Engineer: The target is a glutaredoxin family protein: MGKRVIIYSKDTCYYCTKAKKFLEELGVEYTELNVNQHPKAYKEIRSKTGTKGVPQLVIGEETVVGFNPDLIREKLEG

The starting design is an antibody Fv: VH: QVQLQQPGAELVKPGASVKLSCKASGYTFTIGNMNWVKQRPGQGLEWIGNIIPKIRGTNYNEKFKRKATLTVDTSSSTAYMQLSSLTSDDSAVYYCVRPNVSGDGLEYWGQGTLVTVSA VL: DIVMTQAAPSVSVTPGESVSISCRSSKSYLEVLLELFLYWFLQRPGQSPQLLIYRLSNRASGVPDRFSGSGSGTAFTLRISRVEAEDVGVYYCLQGVSPPATFGAGTKLELK

How does it sit?

Analyst: Every structure and binding outcome here is computed, not measured. H: and L: mark the antibody's heavy and light chains, each numbered sequentially, and unprefixed residues are the target's. The target's N-terminal Met1 lies between the chains, against H:Leu106, L:Tyr39, L:Leu94 and L:Ala101. The heavy chain covers Glu25 through Glu29, where H:Arg98 forms a salt bridge with Glu29. The light chain's first loop spreads over Arg4, Ile6 and the region around Glu44.

Engineer: For the first trial, how is recognition affected by aspartate in place of H:Gly32 and alanine in place of H:Pro99?

Analyst: Predicted recognition suffers badly. The glycine's backbone hydrogen-bonds to Gly27 and the proline grazes Glu29, but the variant has no reliable placement. An acid near Glu29 may be repelled, though either change could be responsible. The starting design remains the current lead.

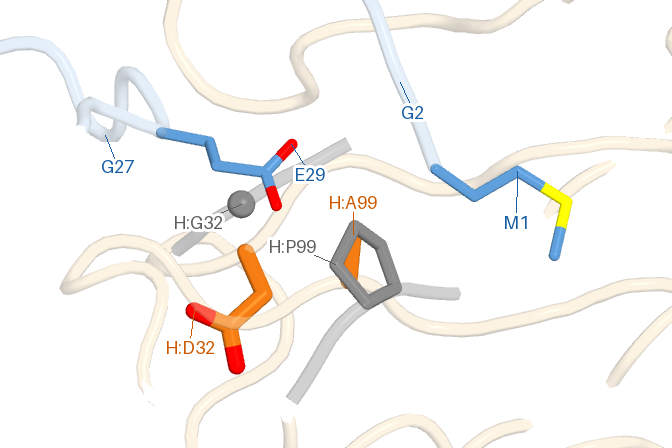
Aspartate at H:32 and alanine at H:99 near Gly27 and Glu29, with old side chains gray, new ones orange and target residues blue. Only one of the repeated predictions is pictured each time, with dashes for its possible hydrogen bonds; only those that persist from model to model count as bonds in the text.

Engineer: What do serine in place of H:Asn33, isoleucine in place of L:Val32 and serine in place of L:Pro99 do to the complex's strength?

Analyst: Nothing notable is predicted, so none is kept. H:Ser33 hydrogen-bonds to Glu29, which the asparagine only brushes, but the H:Arg98 salt bridge disappears. L:Ile32 retains only Ala41 of the valine's partners, and L:Ser99 gives up the proline's packing on Gly60 and Glu61. Gains and losses may cancel.

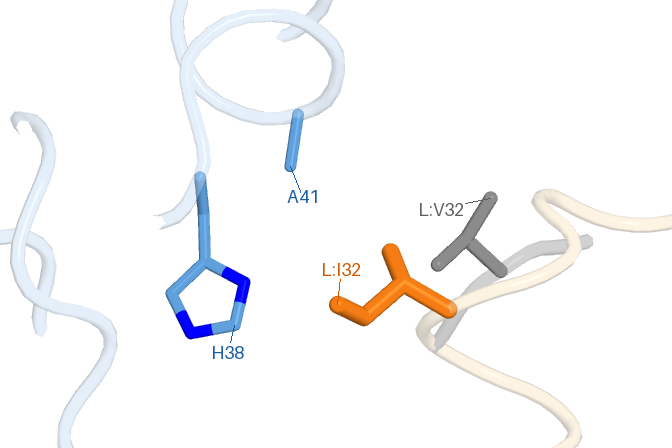
Isoleucine at L:32 near His38 and Ala41, with the old binder overlaid on the new pose.

Engineer: What is your verdict on asparagine in place of H:Ile55 with threonine in place of L:Leu94?

Analyst: Unfavourable; predicted binding goes down. The original residues pack against Leu26 and Met1 respectively, and the variant's position is uncertain. Both changes put polar groups against greasy partners, which plausibly costs hydrophobic contact.

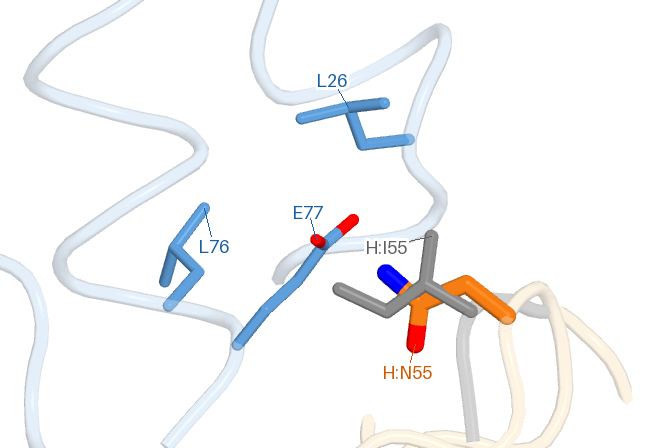
Asparagine at H:55 near Leu26, Leu76 and Glu77, overlaid on the earlier design's pose.

Engineer: Do lysine in place of L:Leu30 and phenylalanine in place of L:Leu94 strengthen or weaken the complex?

Analyst: They weaken it greatly in the prediction. L:Leu30 rests on Glu44, Lys48 and Val58, and L:Leu94 on Met1, whereas no dependable pose emerges for the variant. A charge beside Val58 and Lys48, or a bulky ring beside Met1, may fit poorly.

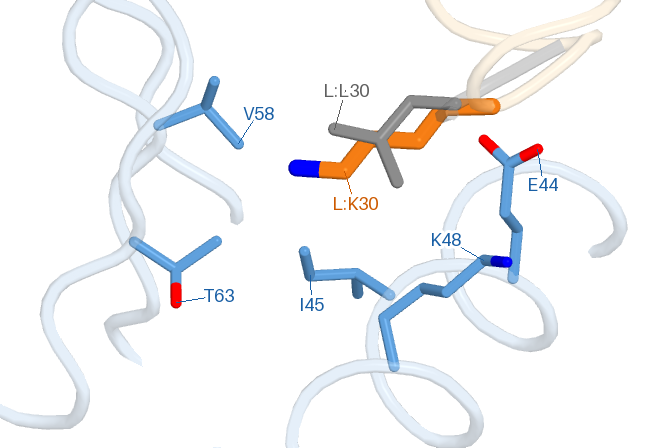
Lysine at L:30 near Glu44, Lys48 and Val58, overlaid on the earlier design's pose.

Engineer: Is binding worse or better with valine in place of H:Gly57, serine in place of L:Pro99 and glycine in place of L:Ala101?

Analyst: Far better, by prediction, and this becomes the current lead. H:Val57 packs on Glu77, where the glycine merely skims Leu76. L:Ser99 shifts from Gly60 and Glu61 to Gly2, and L:Gly101 trades packing on Met1 for a backbone-to-backbone hydrogen bond with it. Smaller residues may let the N-terminus settle closer, but the three changes share the credit.

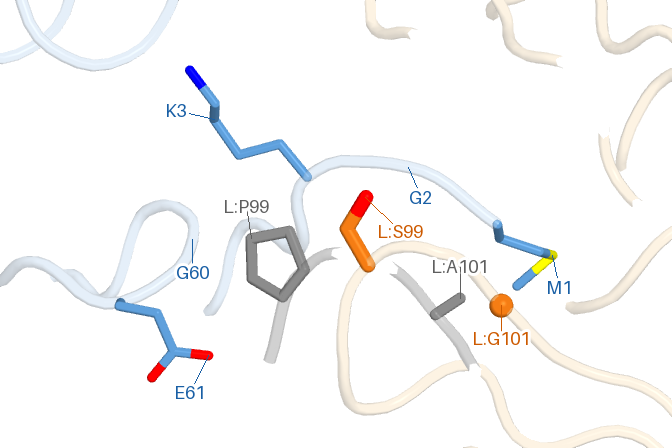
Serine at L:99 and glycine at L:101 near Met1, Gly2, Gly60 and Glu61.

Engineer: Would adopting lysine in place of H:Ile31 and serine in place of H:Asn33 improve on the current lead?

Analyst: Yes, a predicted improvement, and both carry forward. H:Ser33 keeps the hydrogen bonds that the asparagine makes to Glu29 in that lead. H:Lys31 just reaches Glu24 and Gly27, where the isoleucine has no stable contact. Positive charge may suit this acidic stretch, though H:Gly32 and H:Lys54 lose backbone hydrogen bonds there.

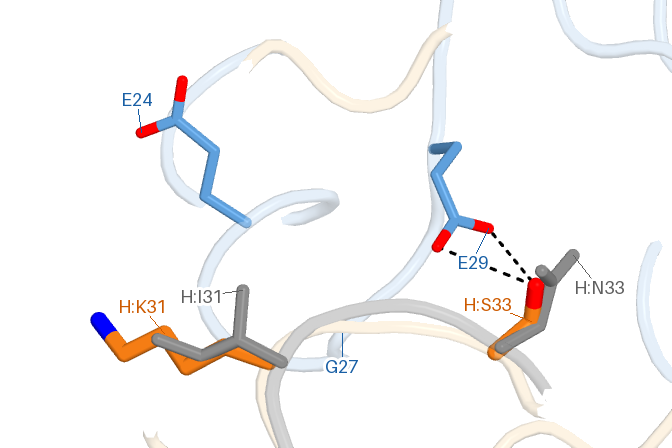
Lysine at H:31 and serine at H:33 near Glu24, Gly27 and Glu29.

Engineer: Help me understand recognition with isoleucine in place of L:Leu33, glutamine in place of L:Leu34 and alanine in place of L:Leu56.

Analyst: Predicted recognition improves, making this the current lead. L:Ile33 packs on Ile6, which the leucine by now only grazes, perhaps because its branching fits the strand better. L:Leu30 gains Lys40 and Ala41, and L:Val97 packs against Arg4. The other two positions make no lasting contact before or after, so any contribution is presumably indirect.

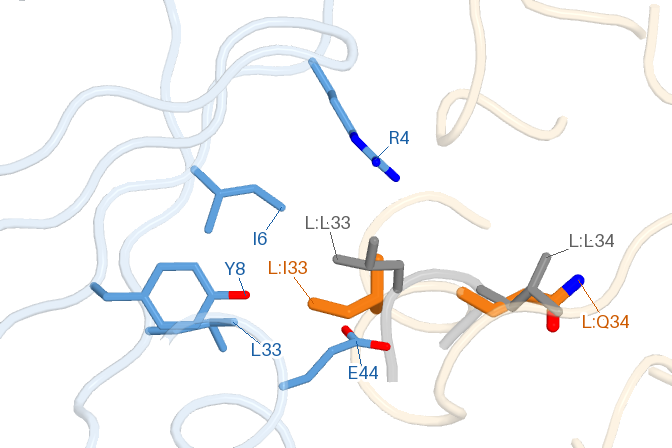
Isoleucine at L:33 and glutamine at L:34, with target residues Arg4, Ile6 and Leu33.

Engineer: What happens to the complex's strength with glycine in place of H:Ile52, valine in place of L:Ile33 and proline in place of L:Ser99?

Analyst: It is predicted to weaken sharply. Glycine has no side chain to cover Val28, L:Val33 moves from Ile6 to the target's Leu33, and the proline loosens the contact with Gly2. Lost hydrophobic packing is a likely cause.

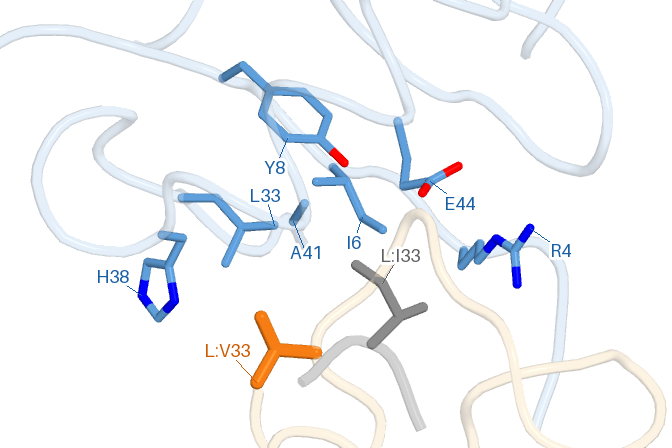
Valine at L:33 near the target's Ile6, Leu33 and Ala41.

Engineer: How do you judge asparagine in place of H:Gly32, isoleucine in place of L:Leu30 and leucine in place of L:Ser99?

Analyst: Unfavourably; computed binding falls. H:Asn32 adds a hydrogen bond to Glu29 and L:Leu99 still meets Gly2, but L:Ile30 keeps only Glu44, releasing Lys40 and Ala41. The lost packing may outweigh the new bond.

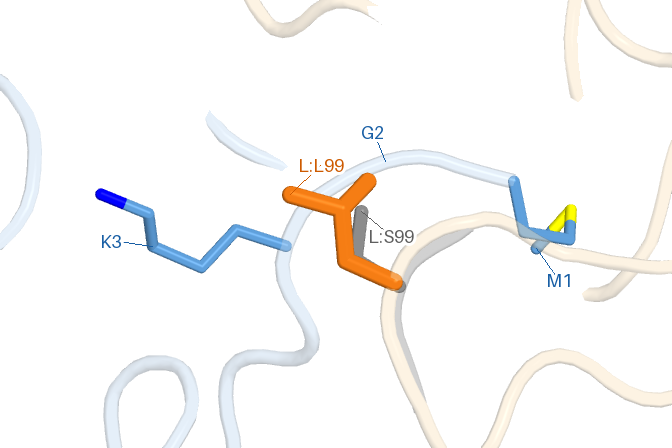
Leucine at L:99 beside Met1, Gly2 and Lys3.

Engineer: Is the complex strengthened or weakened by threonine in place of L:Phe37, glutamate in place of L:Val97 and glutamine in place of L:Ser99?

Analyst: Neither, as modelled, so the current lead stays. Threonine loses the ring's packing on Arg4 and Ile6, and glutamate hardly touches Arg4 despite their opposite charges, giving up the valine's packing and backbone bond. L:Gln99 keeps Gly2 and hydrogen-bonds to the Lys3 backbone, which may help compensate.

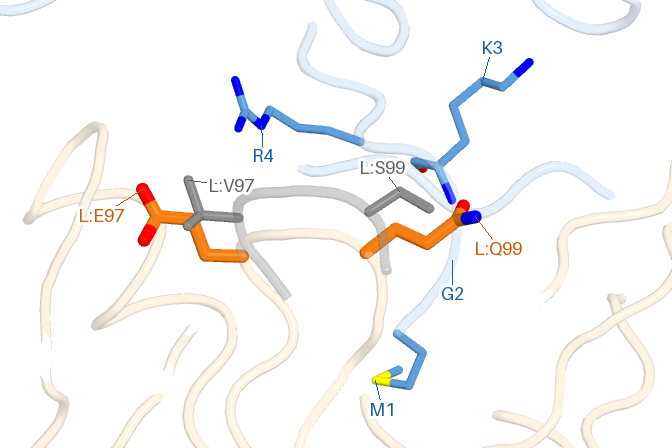
Glutamate at L:97 and glutamine at L:99 near Gly2, Lys3 and Arg4.

Engineer: Is binding better or worse with leucine in place of H:Ile52, phenylalanine in place of L:Tyr29 and tyrosine in place of L:Gly101?

Analyst: Much worse, in the prediction. H:Leu52 still covers Val28, while L:Phe29 loses faint contacts with Arg4 and Glu61. L:Tyr101 hydrogen-bonds to the backbone of Met1, Gly2 and Arg4, yet H:Trp47 loses Met1 and L:Val97 stops packing on Arg4. The ring may crowd this site, so extra bonds need not help.

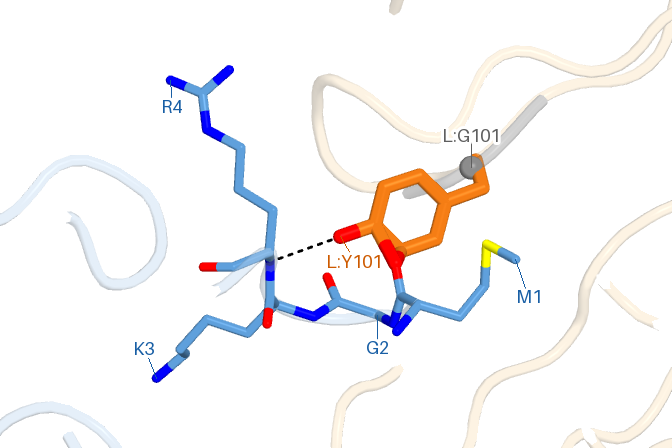
Tyrosine at L:101 among Met1, Gly2, Lys3 and Arg4.

Engineer: Would we gain by switching to asparagine in place of H:Ser33, proline in place of H:Leu106 and serine in place of L:Leu94?

Analyst: No, that is a large predicted setback. Asparagine preserves the bonds to Glu29 and proline still touches Met1, but L:Ser94 no longer reaches Met1. I suspect a poorer pocket for the methionine, even though L:Phe103 now meets it.

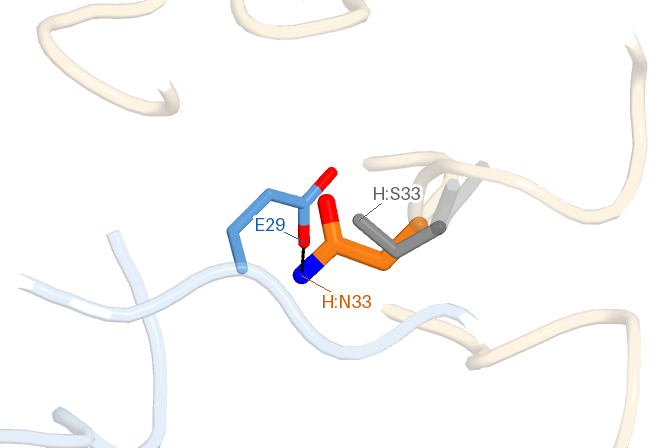
Asparagine at H:33 beside Glu29.

Engineer: How does recognition respond to leucine in place of H:Ile52 with glutamate in place of L:Leu36?

Analyst: It is expected to suffer. The Val28 contact persists, but L:Glu36 loses Thr31 while staying against the target's Leu33, a poor neighbour for a charge. L:Leu30 also leaves Lys40 and Ala41. Neither change is isolated as the cause.

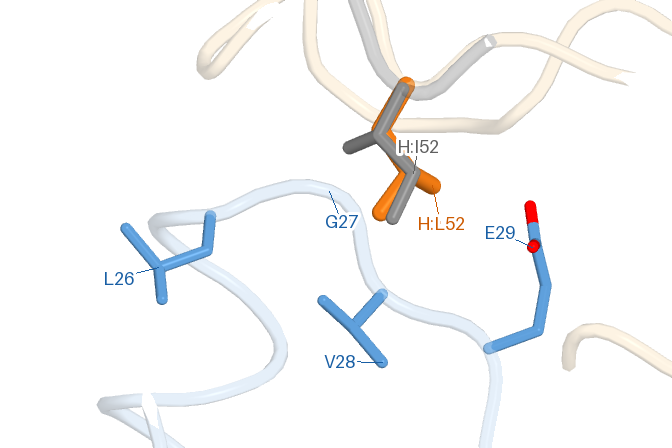
Leucine at H:52 near Leu26, Val28 and Glu29.

Engineer: What do leucine in place of H:Val57, alanine in place of H:Pro99 and phenylalanine in place of L:Tyr29 do to binding strength?

Analyst: They weaken it markedly, as computed. H:Leu57 adds Leu76 to its Glu77 contact, but alanine barely reaches Glu29, where the proline packs, and L:Phe29 again loses its light contacts. H:Ile52 also leaves Val28, suggesting that the heavy chain sits less well.

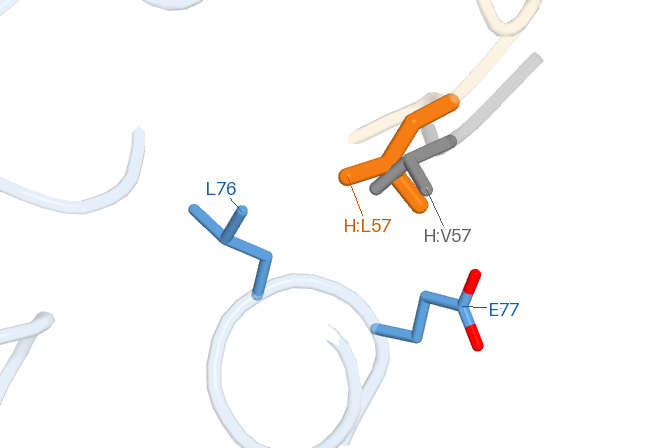
Leucine at H:57 beside Leu76 and Glu77.

Engineer: What verdict goes to proline in place of L:Ile33, lysine in place of L:Arg55 and glutamate in place of L:Leu94?

Analyst: Unfavourable; predicted binding drops. Proline leaves Ile6 for the target's Leu33, His38 and Ala41, probably reshaping the loop. Lysine, like the arginine, only brushes Thr31. Glutamate retains little contact with Met1, whose nonpolar side chain offers a charge nothing.

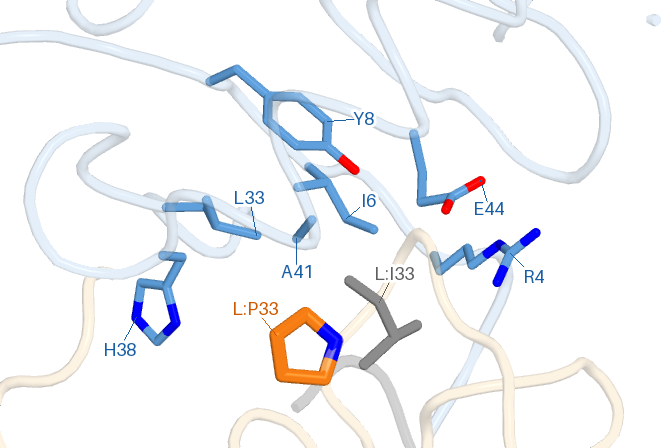
Proline at L:33 near the target's Ile6, Leu33, His38 and Ala41.

Engineer: Do tyrosine in place of H:Gly32, alanine in place of H:Val57 and arginine in place of L:Leu30 strengthen or weaken the complex?

Analyst: They are predicted to weaken it. Tyrosine skims Gly27 and Glu29 just as glycine does, and alanine still meets Glu77. Arginine forms no salt bridge with Glu44 and forfeits the leucine's packing on Lys40, Ala41 and Glu44, the most visible loss.

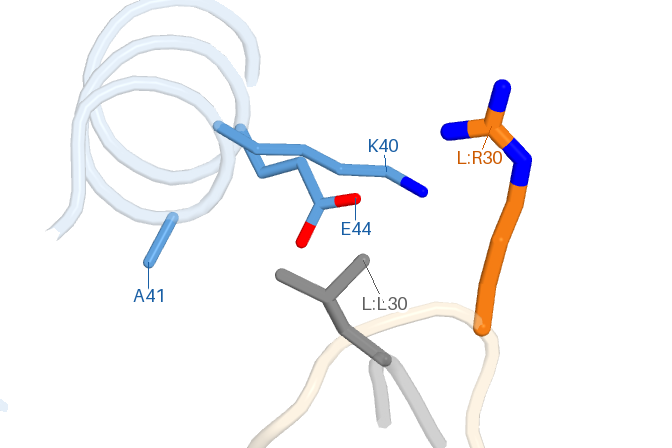
Arginine at L:30 near Lys40, Ala41 and Glu44.

Engineer: Which design is best overall?

Analyst: The lead from the seventh trial, predicted to bind far better than the start. It carries H:Lys31, H:Ser33, H:Val57, L:Ile33, L:Gln34, L:Ala56, L:Ser99 and L:Gly101.

Its sequence is: VH: QVQLQQPGAELVKPGASVKLSCKASGYTFTKGSMNWVKQRPGQGLEWIGNIIPKIRVTNYNEKFKRKATLTVDTSSSTAYMQLSSLTSDDSAVYYCVRPNVSGDGLEYWGQGTLVTVSA VL: DIVMTQAAPSVSVTPGESVSISCRSSKSYLEVIQELFLYWFLQRPGQSPQLLIYRASNRASGVPDRFSGSGSGTAFTLRISRVEAEDVGVYYCLQGVSSPGTFGAGTKLELK

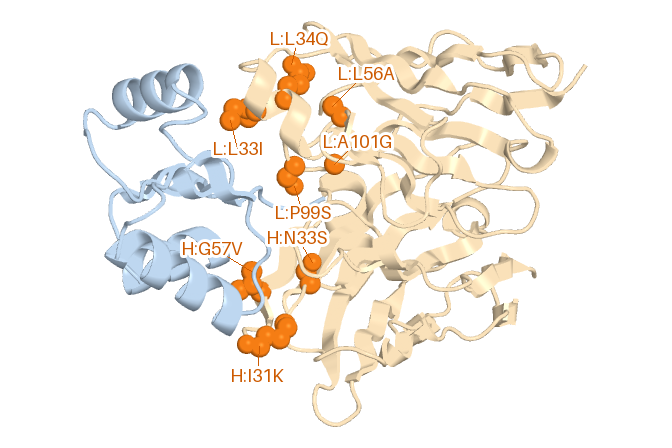
The whole final complex, with the target pale blue, the binder pale orange and side chains that differ from the start as orange spheres.

Engineer: What does this target want from a binder?

Analyst: The predictions favour a hydrophobic pocket for Met1, built from H:Trp47, H:Leu106, L:Tyr39 and L:Leu94, with glycine at L:101 bonding to its backbone. Serine at L:99 suits Gly2, though glutamine appears tolerated.

Along the acidic stretch, they favour hydrogen bonding from H:33 to Glu29, proline at H:99, and lysine at H:31, which forms a salt bridge with Glu25 in the confidently modelled final complex. Elsewhere they favour nonpolar packing: H:Ile52 on Val28, H:Ile55 on Leu26, H:Val57 on Glu77, L:Ile33 on Ile6, L:Leu36 on Thr31 and Leu33, and L:Leu30 on Lys40, Ala41 and Glu44.

They argue against charges at those packing positions and bulk at L:101. Every trial replacing H:Gly32, H:Ile52, L:Leu30 or L:Leu94 also fares worse, even with similar side chains. Since changes always come in groups, these remain inferences about individual positions.